The target is a STAS/SEC14 domain-containing protein from Flavobacteriales: MPKSETSILKISKHQETTDLGLLYFFDNYVIAEFNEGVKVNFISFEPCHRLIKKAFGEQDFGFISNRVNSYSIDITEAYLFNKAFPNAKTYATVTYNLSSKKVTEIENHFFKFNKQDFNSLAEAITWVRQTLEK

The starting binder is a 119-residue nanobody: QVQLVESGGGLVQAGGSLRLSCAASGSIFSIDVLGWYRQAPGKQRELVAAITSEGRTFYADSVKGRFTISRDNAKNTVYLQMNSLKPGDTAVYYCNLIRELTPGFEEYWGQGTQVTVSS

A model of the two together, with the target as the first chain:
Amino acid sequence: MPKSETSILKISKHQETTDLGLLYFFDNYVIAEFNEGVKVNFISFEPCHRLIKKAFGEQDFGFISNRVNSYSIDITEAYLFNKAFPNAKTYATVTYNLSSKKVTEIENHFFKFNKQDFNSLAEAITWVRQTLEK
Amino acid sequence: QVQLVESGGGLVQAGGSLRLSCAASGSIFSIDVLGWYRQAPGKQRELVAAITSEGRTFYADSVKGRFTISRDNAKNTVYLQMNSLKPGDTAVYYCNLIRELTPGFEEYWGQGTQVTVSS
């Protein structure tokens, strides 16, 4: 198992595996670590949507995209994601290199969530916890 | 492995001040996020304040302007200065450390220190 998956598993309540990658669930937020080279669009994300809905229902929740791998998101479908998750209070992206950071900066123009970019998972978790306590 | 020990709690009248300290048994790394959480009886543990290695701070809305977090990496210590205390601030206060692993993280908690604010 990748090192990040092992450490997060020890702390998370449970994890779920999808074709896109791994989801680590906490009480009111989820950390996604998607696989190298996957293509994220509204159809491919549907299993994750179902699992997130099962975990949180209509409760406000936070989403953390921990981008340890490189993958693509279809930004032309951002409006579908914006509508599908009215109870997502945070969208944190964590990147570990310049090219991934530039990709997230482009994405920020299309997604309407309360979105912030980080270079530290620890900082992203802290921001999500702060924001969800409002 | 890190162990965190809080001190500085106690009983104080509303409007008063306390300063909490948290000593770490290991080095505080430059990539760690240090914080204070609190838990009142029957409530969930909540973030009070946090500080990054670069000095960025986070505060719960309920404490903004009254509480100040700081860190001294040379002394392996994080502090919470609590001013203008209110009865609603009564809780056990926990020191927290989130260690960045890149990728992943570890999380460490102290044993807690009681703060009681009387009206």

The site centres on a helical stretch of the target, from Leu121 to Glu133. The binder's CDR2 lies against it, with Phe58 on the helix surface and Arg56 paired with target Glu123. From CDR3, Glu100 meets the start of the helix, Phe105 rests on a hydrophobic patch beside it, and Glu107 pairs with target Arg129. Numbering is sequential along each chain and follows no antibody scheme. Every structure and binding outcome here is computed, and nothing has been measured. Each round modifies the best design so far, called the baseline.

In round 1, if the binder is given P103L, it will likely bind the target far worse. Pro103, in CDR3, only grazes target Val68, and the leucine variant cannot be placed on the target with confidence. So slight a contact does not explain so large a loss. The starting design remains the baseline.

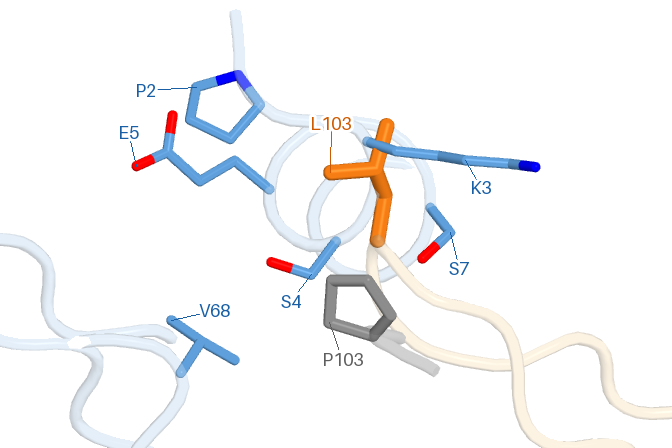
P103L laid onto the baseline pose, with the old side chain gray, the new one orange, and target residues including Ser4, Ser7 and Val68 blue. In every panel, a dashed line is a polar contact in that particular model; the text follows the consensus of the predictions, so the two can differ.

What round 2's L101R and G104N are predicted to do to binding is reduce it sharply. In CDR3, Leu101 has no steady partner and Gly104 only brushes target Leu121, yet the variant has no reliable binding mode. The loop may need a backbone shape that these residues disturb, though either substitution could be responsible.

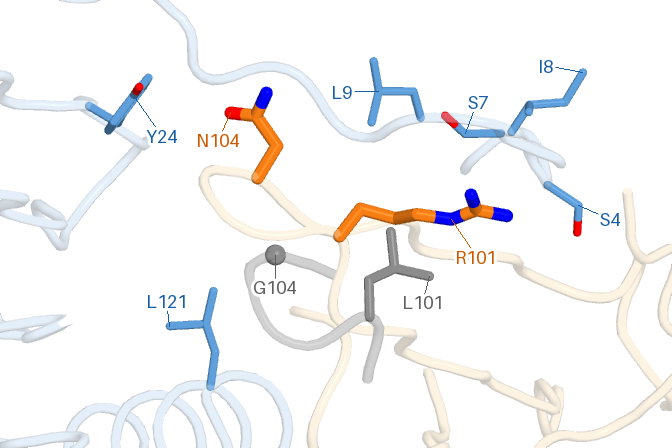
L101R and G104N, with target Ser7, Ile8, Leu9, Tyr24 and Leu121.

Given P103Y and G104S in round 3, the variant is expected to roughly equal the baseline. Where proline only grazes the target, Tyr103 packs against its Val68 and Tyr96 and makes a backbone hydrogen bond to Asn66. Ser104 stays at the margin. Elsewhere, binder Leu47 loses its backbone bond to target Glu133, and binder Phe58 loses contact with Glu123. Gains and losses plausibly cancel, and neither substitution is kept.

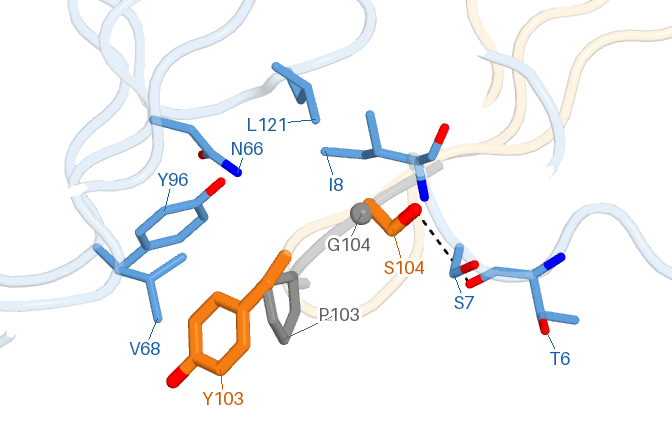
P103Y and G104S, with target Asn66, Val68, Tyr96 and Leu121.

Owing to P103M in round 4, the modelled complex weakens greatly. Proline's light touch on target Val68 gives way to no dependable placement at all. Methionine thus behaves like leucine, but bulk alone is an unlikely cause, since the larger tyrosine is tolerated alongside Ser104.

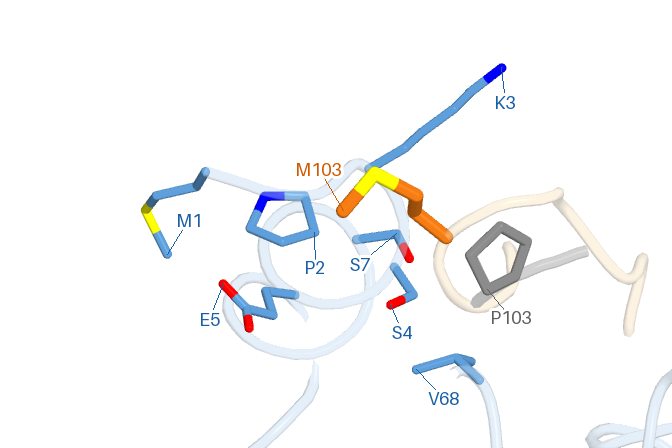
P103M laid onto the baseline pose, near target Ser4, Ser7 and Val68.

If the binder takes V33E and P103N in round 5, it will likely bind much less well. Val33, in CDR1, sits against target Ala122 and Thr126, and the variant yields no convincing complex. A glutamate there could bury a charge close to target Glu123, although the substitution at 103 is also a suspect.

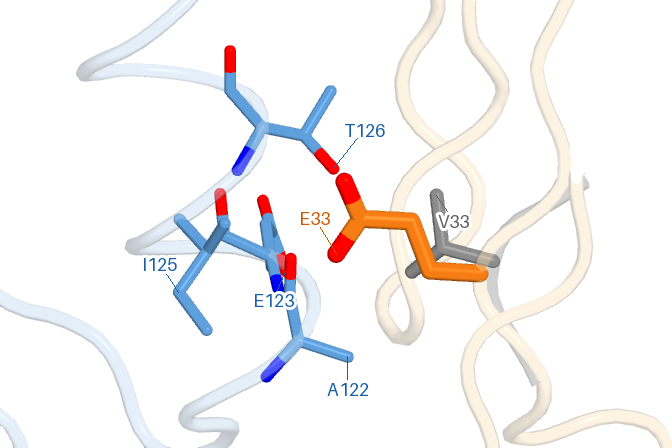
V33E laid onto the baseline pose, near target Ala122, Glu123 and Thr126.

In round 6, the predicted effect of F58Y and Y59K is to improve binding. Tyr58 keeps phenylalanine's packing against target Glu123, Thr126, Trp127 and Gln130, and adds a hydrogen bond to Glu123. Tyrosine suits such a partly polar surface because it offers the same flat ring with a hydroxyl at its edge. Binder position 59 bonds to target Gln130 through the backbone both before and after. The contacts point toward Tyr58, but the gain belongs to the pair, and both enter the baseline.

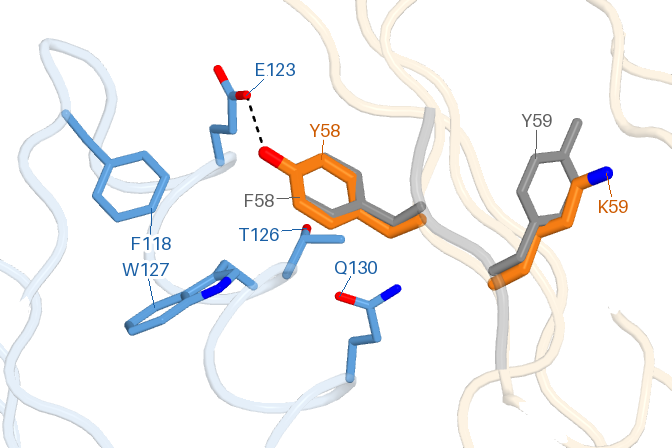
F58Y and Y59K, with target Glu123, Thr126, Trp127 and Gln130.

Given Y58N and F105Y in round 7, the variant is expected to fall far short of the baseline. Binder Phe105 at this stage lies among target Ile8, Ile11, Phe26, Leu121 and Ile125, with a backbone bond to Ser7. The variant has no trustworthy pose. A hydroxyl may be costly in those oily surroundings, while Asn58 gives up the ring that covers the helix.

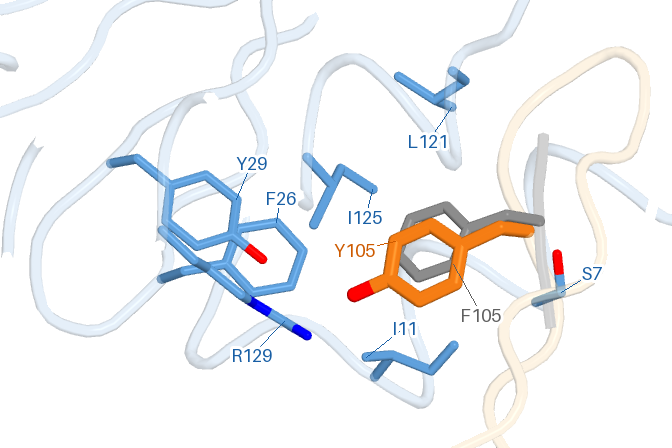
F105Y laid onto the baseline pose, near target Ile11, Phe26, Leu121 and Ile125.

With Y58I and K59V in round 8, the complex is predicted to weaken severely. Neither Tyr58's helix contacts nor Lys59's backbone bond can be followed into the variant, whose placement is uncertain. Isoleucine is hydrophobic but has no flat face or hydroxyl, so hydrophobicity may not be enough at 58. Valine could also contribute.

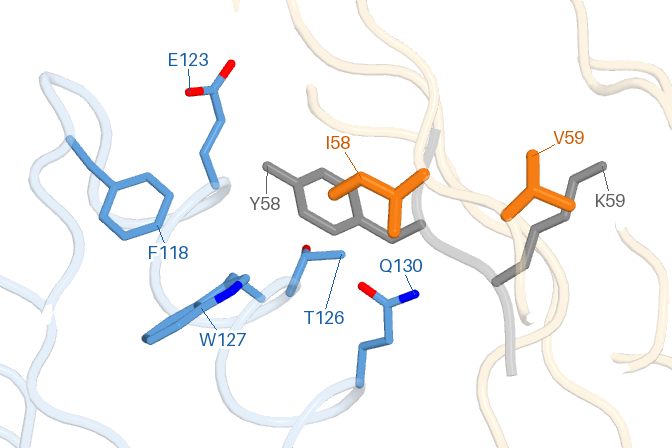
Y58I and K59V, with target Glu123, Thr126, Trp127 and Gln130.

If the binder receives K59Y and G104S in round 9, it will likely bind about as well as the baseline. The restored Tyr59 keeps the backbone bond to target Gln130, and Ser104, like glycine, only skims the target. Binder Pro103 trades contact with target Ser4 for packing on Tyr96 and a backbone bond to Asn66. This suggests that lysine at 59 matters little, and the baseline is unchanged.

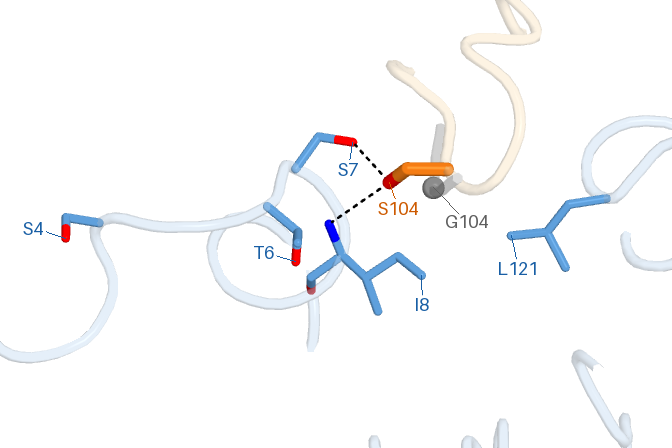
G104S, with target Ser4, Ser7, Ile8 and Leu121.

What E100S does to predicted binding in round 10 is improve it. Like glutamate, Ser100 hydrogen-bonds to target Ser120 and to the backbone of Leu121 and Ala122, and it still packs against Leu121. The first turn of a helix exposes backbone NH groups, which a side-chain oxygen can satisfy. Serine can do so from closer in, without the cost of stripping water from a charge.

The pose also shifts. Binder Val33 gains contact with target Glu123, Ile98 with Ile125, and Thr102 with Val68, while binder Pro103 leaves target Ser4 and Phe105 leaves Ile8. The benefit may come from this reseating, and E100S joins the baseline.

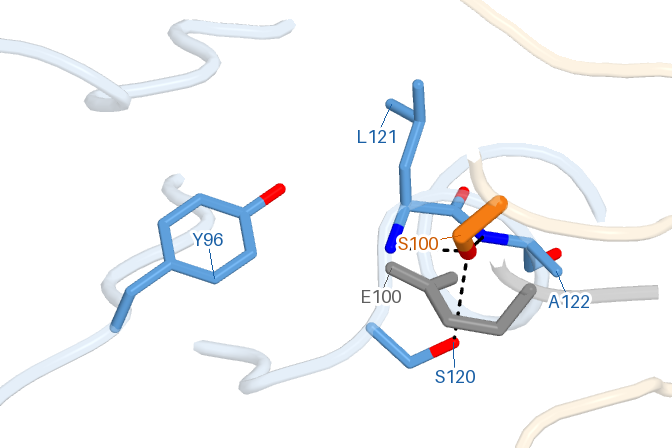
E100S, with target Tyr96, Ser120, Leu121 and Ala122.

Given G104N and F105Y in round 11, the variant is expected to bind far below the new baseline. Binder Gly104 now makes a backbone hydrogen bond to target Glu33, and Phe105 nestles against target Phe26, Ile31, Leu121 and Ile125. No credible arrangement emerges for the variant. Each substitution has already appeared in an unfavorable pair, so their effects remain entangled.

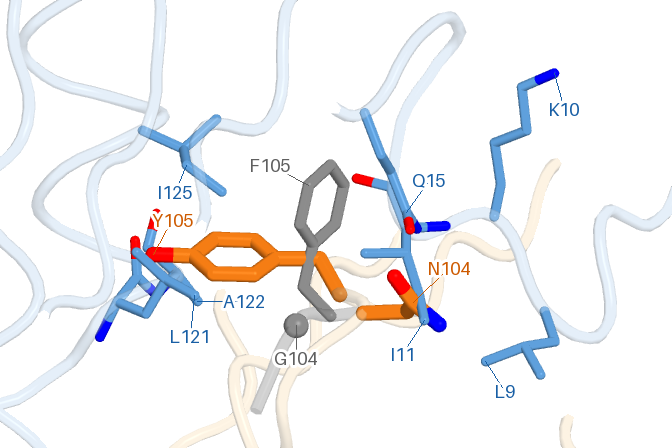
G104N and F105Y laid onto the baseline pose, near target Leu9, Ile11, Leu121 and Ile125.

Owing to G104P in round 12, the modelled complex weakens drastically. Glycine's backbone bond to target Glu33 is no longer evident, because the binder has no well-defined position. Proline lacks a backbone NH and restricts the chain's angles, so it could disrupt both that bond and the turn that presents binder Phe105.

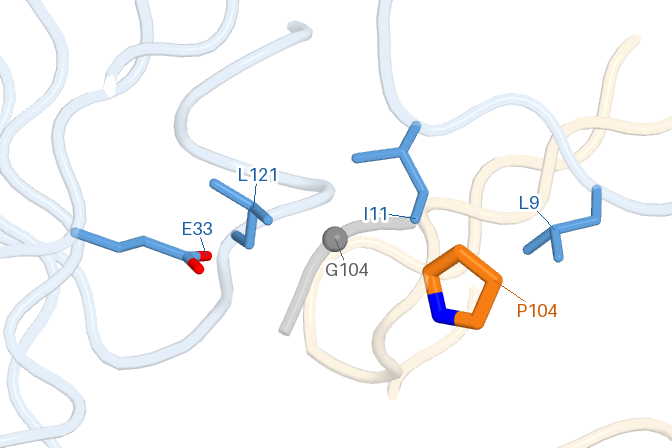
G104P laid onto the baseline pose, near target Leu9, Ile11, Glu33 and Leu121.

If the binder is given R56S and F105Y in round 13, it will likely bind far worse. Serine cannot replace Arg56's salt bridge to target Glu123, and tyrosine again brings a polar group to the hydrophobic patch. With no reliable structure for the variant, either explanation remains possible.

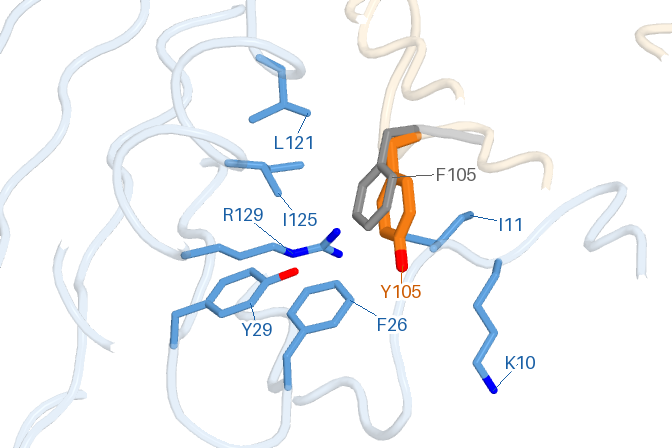
F105Y laid onto the baseline pose, near target Phe26, Tyr29, Leu121 and Ile125.

In round 14, the computed effect of S100H is a large drop in binding. Ser100's hydrogen bonds at target Ser120, Leu121 and Ala122 give way to an uncertain pose. This substitution stands alone, so it shows that position 100 is sensitive. A rigid imidazole ring probably cannot meet the helix end as the oxygen of serine or a flexible glutamate can.

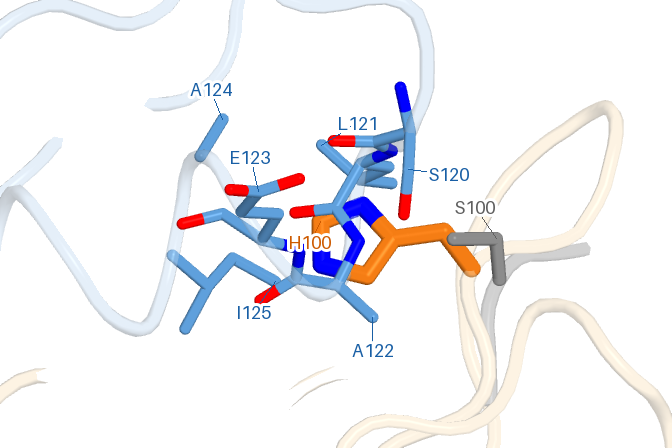
S100H laid onto the baseline pose, near target Ser120, Leu121 and Ala122.

Given R56S and R99W in round 15, the variant is expected to trail the baseline by a wide margin. It cannot be positioned confidently, and it again lacks the arginine that pairs with target Glu123. Binder Arg99 hardly reaches target Ala122, but tryptophan might crowd or reshape CDR3. The evidence for the salt bridge therefore stays indirect.

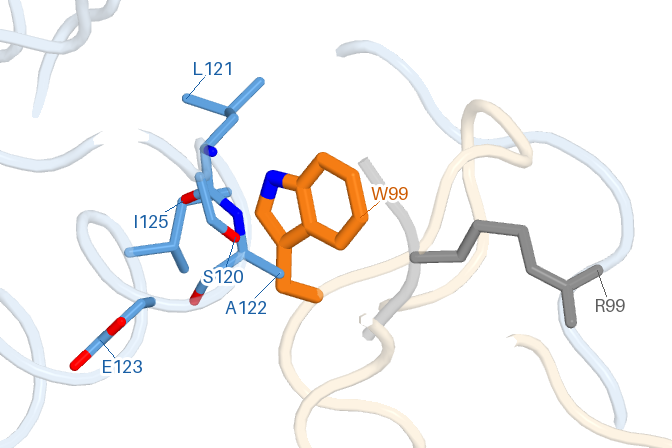
R99W laid onto the baseline pose, near target Ser120, Ala122 and Glu123.

With Y58G and S100K in round 16, the predicted complex becomes much weaker. No clear binding mode survives. Glycine removes Tyr58's packing and its hydrogen bond to target Glu123, while lysine brings a positive charge to a helix end that generally prefers hydrogen-bond acceptors. Either change might be sufficient.

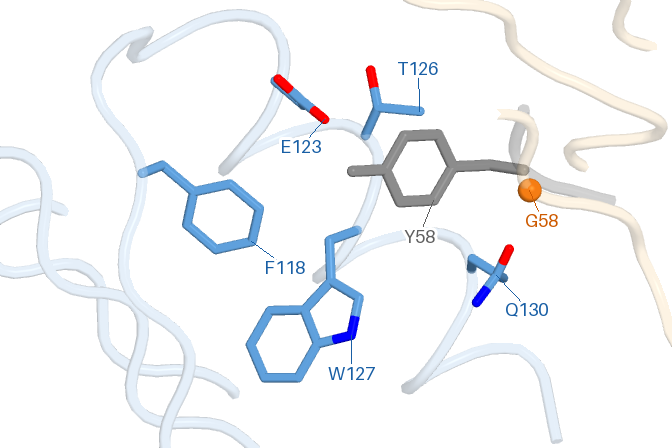
Y58G laid onto the baseline pose, near target Glu123, Thr126, Trp127 and Gln130.

If the binder takes S100G and Y108N in round 17, it will likely bind much worse. Tyr108, in CDR3, has only a glancing contact with target Ser7, whereas Ser100 bonds to the helix end. The variant lacks a settled pose. Losing the serine hydroxyl is a plausible cause, though Tyr108 may help support the loop.

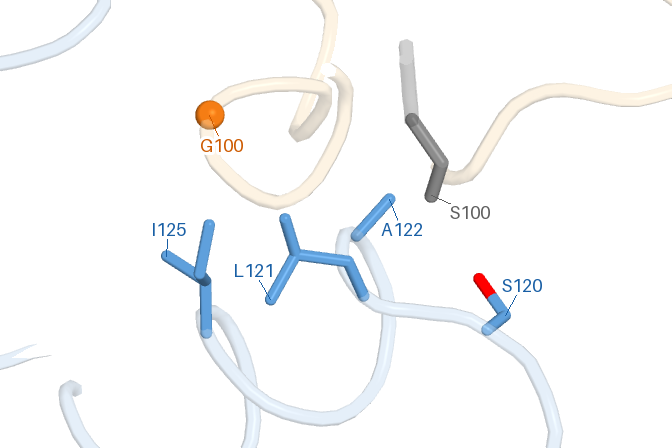
S100G laid onto the baseline pose, near target Ser120, Leu121 and Ala122.

The best design overall is that of round 10, carrying F58Y, Y59K and E100S. It is predicted to bind far better than the starting design, with moderate confidence in its modelled interface.

Its sequence is: QVQLVESGGGLVQAGGSLRLSCAASGSIFSIDVLGWYRQAPGKQRELVAAITSEGRTYKADSVKGRFTISRDNAKNTVYLQMNSLKPGDTAVYYCNLIRSLTPGFEEYWGQGTQVTVSS

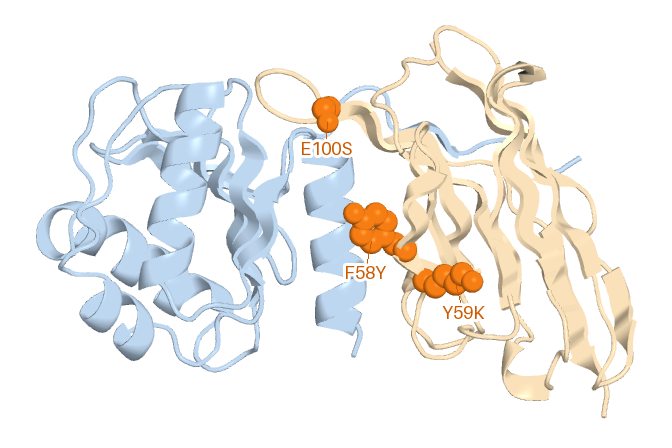
The whole final complex, with the target pale blue, the binder pale orange, and side chains that differ from the start as orange spheres.

Against this target, the predictions favor a binder that covers the helix face and satisfies its exposed first turn. At binder position 58 they favor an aromatic ring, preferably a tyrosine that can bond to target Glu123, while 59 works through the backbone and accepts lysine or tyrosine. At 100 they favor a small hydrogen-bonding side chain, with serine ahead of glutamate and histidine far behind.

The best design also retains Val33 against the helix, Phe105 on the hydrophobic patch, and salt bridges from Arg56 to target Glu123 and from Glu107 to target Arg129. Support for these is less direct, since positions 33, 56 and 105 change only in pairs and 107 is never varied. The predictions argue most clearly against leucine or methionine at 103, proline at 104 and histidine at 100. More tentatively, they discourage removing the ring at 58 or the charge at 56, adding a charge at 33, or adding a hydroxyl at 105.